The binder covered a helical face of its target, a DUF465 domain-containing protein from Alphaproteobacteria, where exposed hydrophobic side chains lay among basic ones.

Target sequence: MAHVRVTNVNHPIPQELMSEKAVSRLVARHGELENELAELTAGPTVDWDGVKLIKRRKLEVAEQLEALKRRLQ

Starting binder: MSEKKEILKEILEILAKNTSKIKSFVKKKGSKVEDFVSELLDLEIAVEIALESGDFDIEDVKEYFKEFGDILRKVIKKLQ

This face ran from Trp48 and Val51, past Lys52, Lys55 and Arg56, to Leu59. The binder's second helix lay along it, supplying nonpolar packing and acidic partners for the positive charges. All structures and changes in binding described here were computed, not measured. Each variant was built on and compared with the best design so far, termed the reference.

## K27R+V37A

Binder residues Lys27 and Val37 both rested against target Trp48. With K27R+V37A in place, the binder was predicted to underperform the starting design. No reliable pose emerged. Alanine may have covered too little of the indole ring, but the two substitutions were not separated.

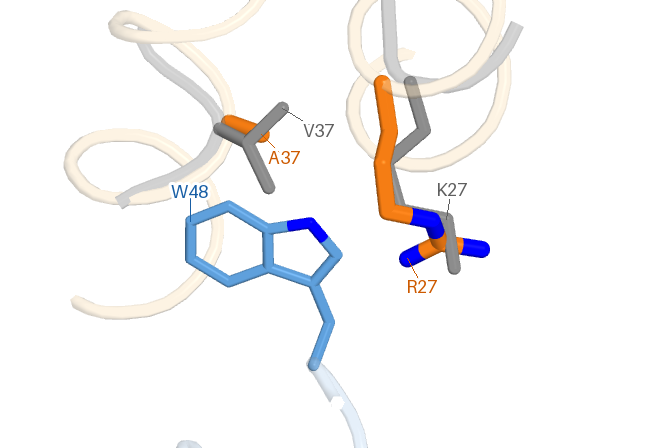
K27R+V37A overlaid on the reference pose near Trp48, with old side chains gray, new ones orange and target residues blue. Here and below, any dashes link polar atoms that lie close in one sampled model; some don't hold up in repeat predictions, and the text doesn't count them.

## L41Y

Binder Leu41 packed against target Val51, Lys52 and Lys55. Modelling L41Y suggested poorer binding. The complex could not be placed with confidence, perhaps because a rigid ring fitted this space less well than leucine.

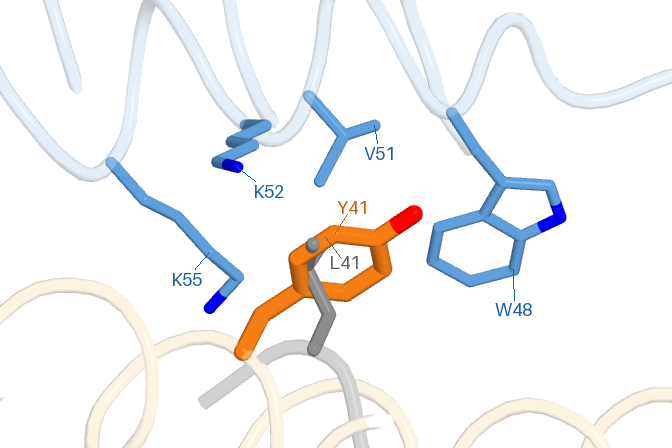
L41Y with target Trp48, Val51, Lys52 and Lys55.

## L41W

L41W replaced the same leucine, beside target Val51, Lys52 and Lys55, with a larger aromatic. Predicted binding worsened sharply, again without a dependable pose. The steeper decline with the bigger ring suggested that room was limited.

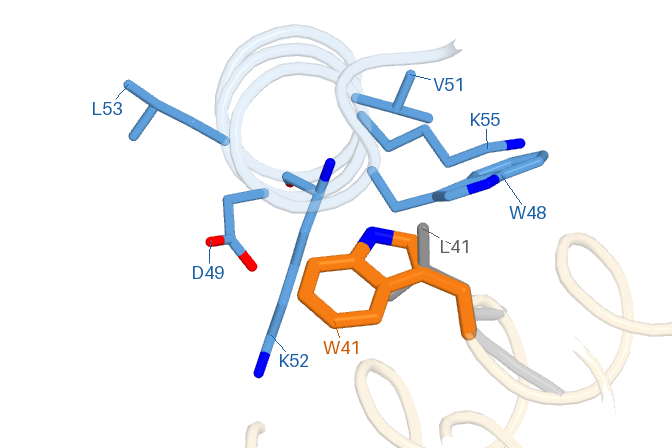
L41W overlaid on the reference pose near target Trp48, Val51, Lys52 and Lys55.

## S38R

Binder Ser38 formed a hydrogen bond with target Lys55. With S38R in place, the binder fell below the reference in predicted binding. Its position was uncertain, but a long cationic side chain would plausibly repel the lysine that serine had engaged.

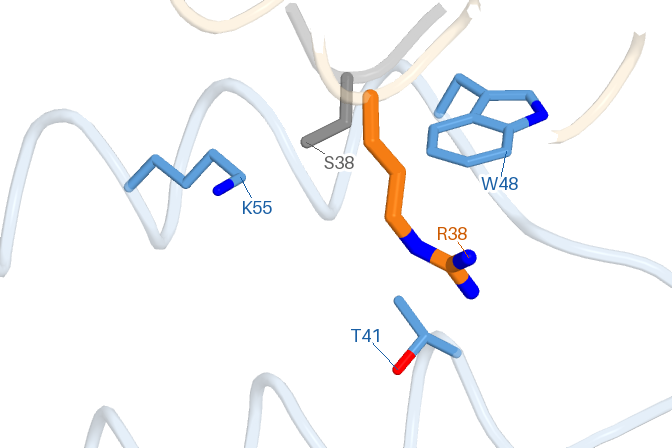
S38R with target Thr41, Trp48 and Lys55.

## E34W

Binder Glu34 only grazed target Trp48. Evaluation of E34W suggested much poorer binding. No trustworthy arrangement was found, and the original contact was too slight to explain the loss, although the added bulk may have crowded this edge.

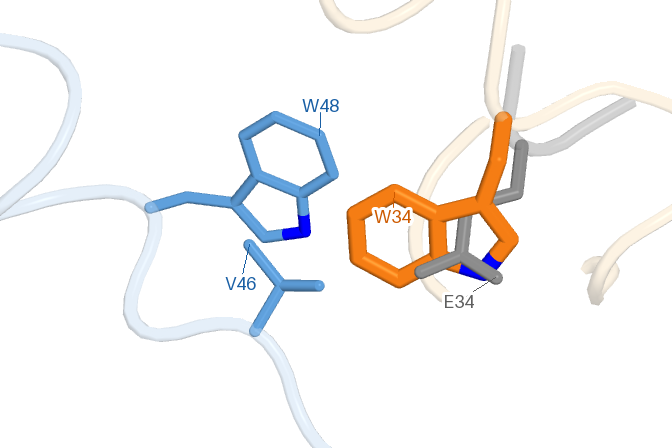
E34W overlaid on the reference pose near target Val46 and Trp48.

## E34T

E34T put a small polar residue in place of that glutamate at the margin of target Trp48. Predicted binding held roughly steady. Thr34 made no persistent target contact, while binder Lys23 came near the like-charged target Lys52. The glutamate thus appeared dispensable, but was retained.

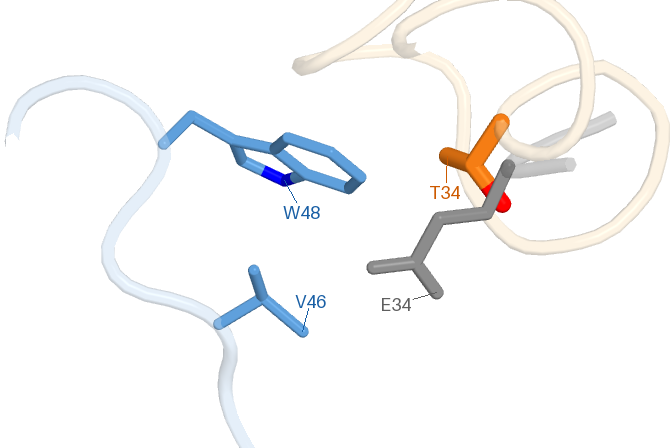
E34T with target Val46 and Trp48.

## I45M

Binder Ile45 lay against target Lys52 and Lys55. Carrying I45M, the design was predicted to underperform the reference by a wide margin. No pose was well defined. Methionine is also hydrophobic, so its greater length and lack of branching were the likelier difficulties.

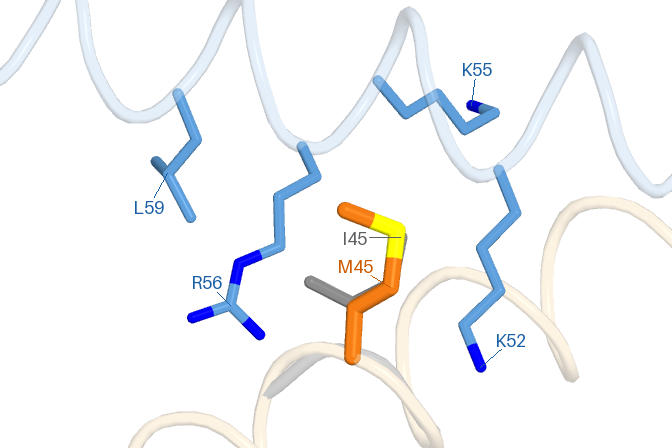
I45M overlaid on the reference pose near target Lys52, Lys55, Arg56 and Leu59.

## L41E+I45W

Binder Leu41 and Ile45 shared contacts with target Lys52 and Lys55, and Leu41 also met Val51. Modelling L41E+I45W pointed to far weaker binding. The complex remained unresolved. Burying a carboxylate or accommodating an indole could each have been costly, and neither could be blamed alone.

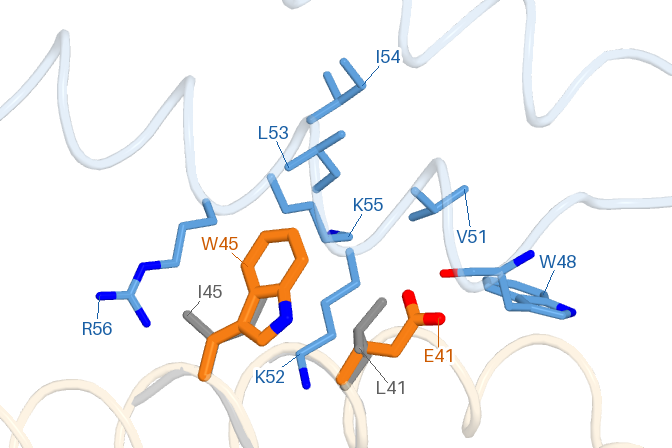
L41E+I45W overlaid on the reference pose near target Trp48, Val51, Lys52, Lys55 and Arg56.

## I49Y

I49Y replaced a binder isoleucine that packed against target Arg56 and Leu59. Predicted binding improved greatly, and the variant became the reference. Tyr49 kept those contacts and reached target Glu63. Its ring probably offered a broader surface to the arginine and leucine, with a hydroxyl suited to the polar surroundings. Elsewhere, binder Asp55 met target His3, and binder Lys23 approached target Lys52.

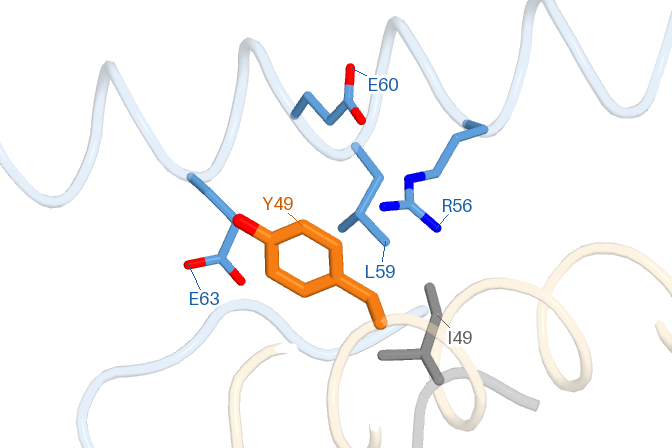
I49Y with target Arg56, Leu59, Glu60 and Glu63.

## E44Y

Binder Glu44 formed a salt bridge with target Lys52. With E44Y added, the binder was predicted to fall far short of the I49Y reference. No convincing pose was obtained. Loss of the charge pair was a likely cause, though tyrosine's bulk may have contributed.

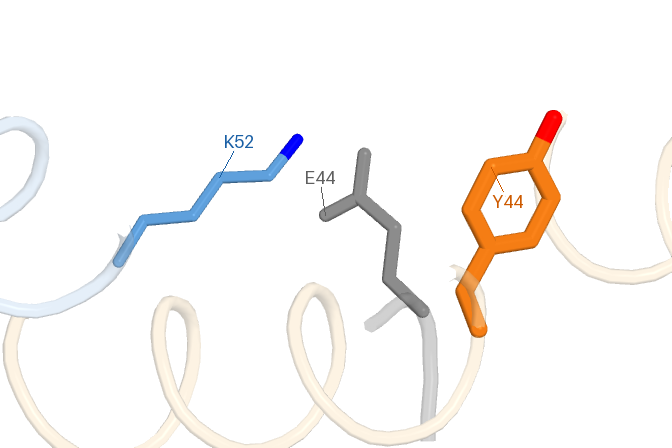
E44Y overlaid on the reference pose near target Lys52.

## Y49R

Binder Tyr49 contacted target Arg56, Leu59 and Glu63. The calculation for Y49R suggested much poorer binding. Arg49 still touched Leu59 and formed salt bridges with target Glu60 and Glu63, but lay close to the positive Arg56. The pose shifted: binder Leu41 reached target Trp48, binder Glu48 paired with Arg56, and binder Asp55 left target His3. The new salt bridges apparently could not offset the repulsion and the loss of the ring.

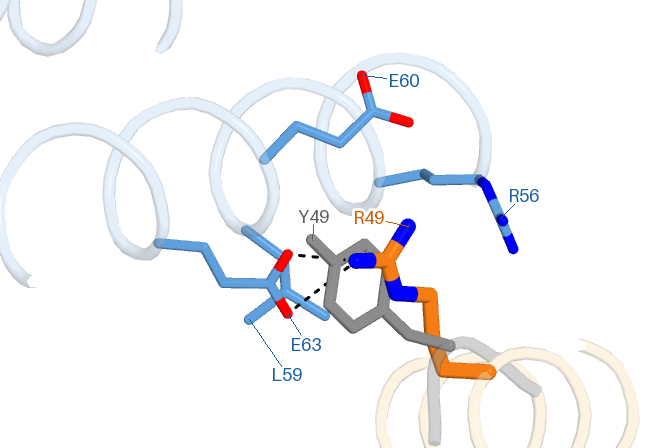
Y49R with target Arg56, Leu59, Glu60 and Glu63.

## A46K

A46K lengthened a binder alanine that lightly touched target Val6 and Leu59. Computed binding worsened markedly. The model gave no secure placement, but a long, charged side chain was probably ill suited to these nonpolar neighbours.

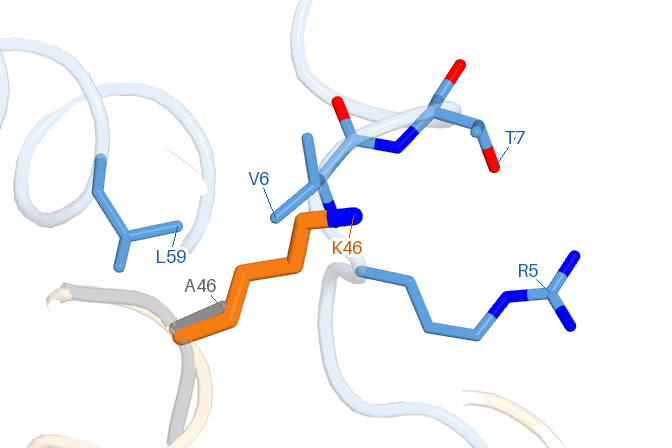
A46K overlaid on the reference pose near target Arg5, Val6, Thr7 and Leu59.

## F56L

Phe56, in a binder loop, brushed target His3. With F56L in place, the binder approximately matched the reference in predicted binding. Leu56 had no stable target contact, and binder Asp55 lost its contact with His3, suggesting that neither interaction mattered much. Phenylalanine was kept.

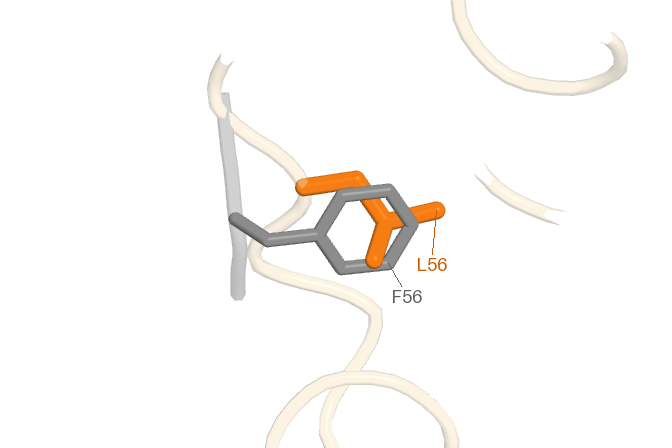
F56L, with the reference binder overlaid on the new pose and no target residue close enough to draw.

## I45V

In the current reference, binder Ile45 touched target Lys52, Lys55, Arg56 and Leu59. Modelling I45V suggested better binding, and the substitution was carried forward with I49Y. Val45 preserved these contacts, while binder Leu41 gained packing against target Trp48 and binder Glu44 against Lys52. Unlike methionine, valine retained the branched shape in a shorter form, which may have let the helices settle closer.

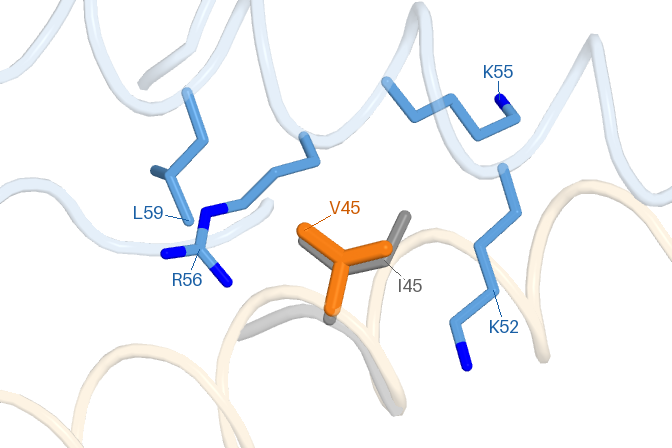
I45V with target Lys52, Lys55, Arg56 and Leu59.

## V37K+E67Q

V37K+E67Q altered binder Val37, which lay on target Trp48, and Glu67, which in the third helix skimmed target Val6 and Thr7. Predicted binding deteriorated severely, and no reliable pose remained. Losing a compact nonpolar partner for the indole was a plausible cause, but an effect of E67Q could not be excluded.

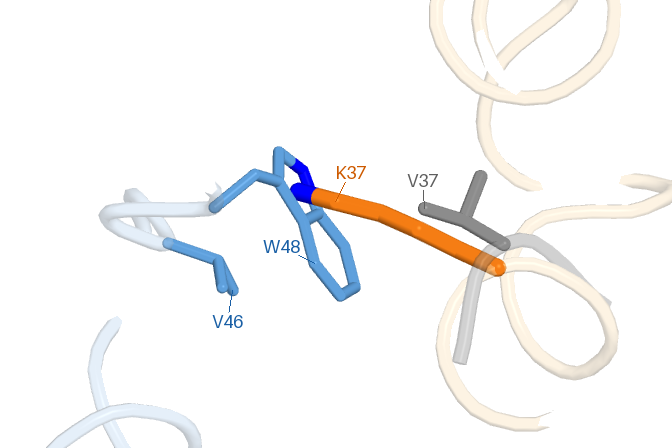
V37K overlaid on the reference pose near target Val46 and Trp48.

## V37I+K78E

Binder Val37 packed against target Trp48, whereas Lys78 had no lasting target contact. With V37I+K78E in place, the binder was predicted to outperform the reference, and both substitutions were kept. Ile37 stayed on Trp48, and Glu78 made no steady contact. Binder Lys23 moved away from target Lys52 and replaced Lys27 against Trp48, while binder Asp60 lost contact with target His3. Fuller coverage of the indole, reduced repulsion or a more negative overall charge could have helped, and neither substitution was tested alone.

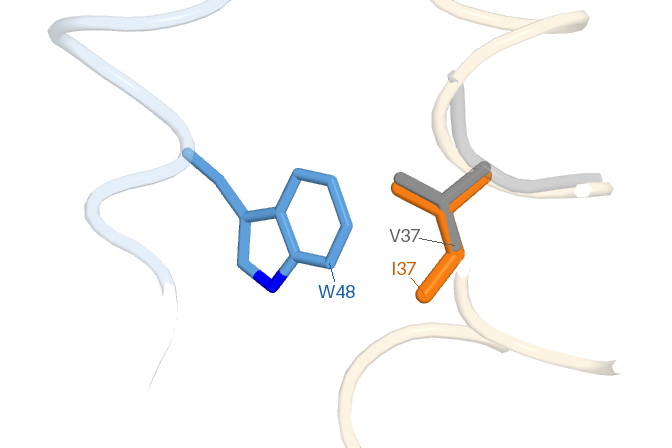
V37I with target Trp48.

## The resulting interface

The best design combined V37I+I45V+I49Y+K78E. It had a confidently modelled interface and far better predicted binding than the starting design.

Final binder: MSEKKEILKEILEILAKNTSKIKSFVKKKGSKVEDFISELLDLEVAVEYALESGDFDIEDVKEYFKEFGDILRKVIKELQ

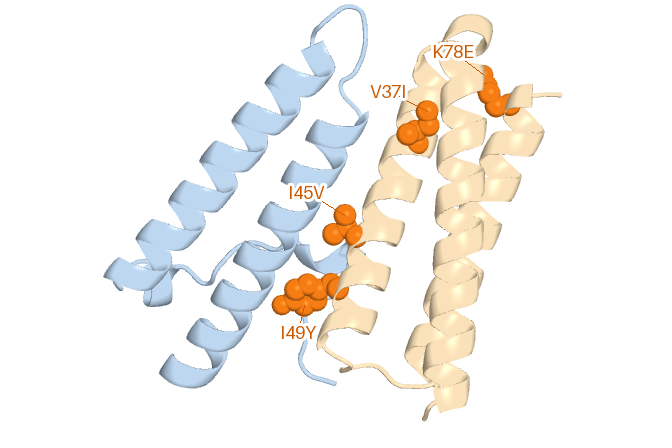
The final complex, with the target pale blue, the binder pale orange and side chains that differ from the start shown as orange spheres.

The predictions favored a closely fitted hydrophobic stripe on the binder's second helix. It comprised a branched aliphatic residue at position 37 against target Trp48, leucine at 41 against Trp48, Lys52 and Lys55, a compact valine at 45 among Lys52, Lys55, Arg56 and Leu59, and tyrosine at 49 across Arg56, Leu59 and Glu63.

Polar binder residues flanked this stripe: Ser38 and Asp42 engaged target Lys55, Glu44 and Glu48 paired with Lys52, and Glu52 paired with Arg56. Of these, only Ser38 and Glu44 were substituted, and the predictions favored keeping both. At the periphery, binder Asp55, Asp57 and Asp60 met the target's N-terminal residues.

The predictions disfavored aromatic bulk at binder positions 34, 41 and 44, a longer side chain at 45, and positive charge at 38, 46 and 49. Overall, they favored snug packing along the target's helix, with an aromatic ring beside Arg56 and Leu59 and acidic partners for its basic residues.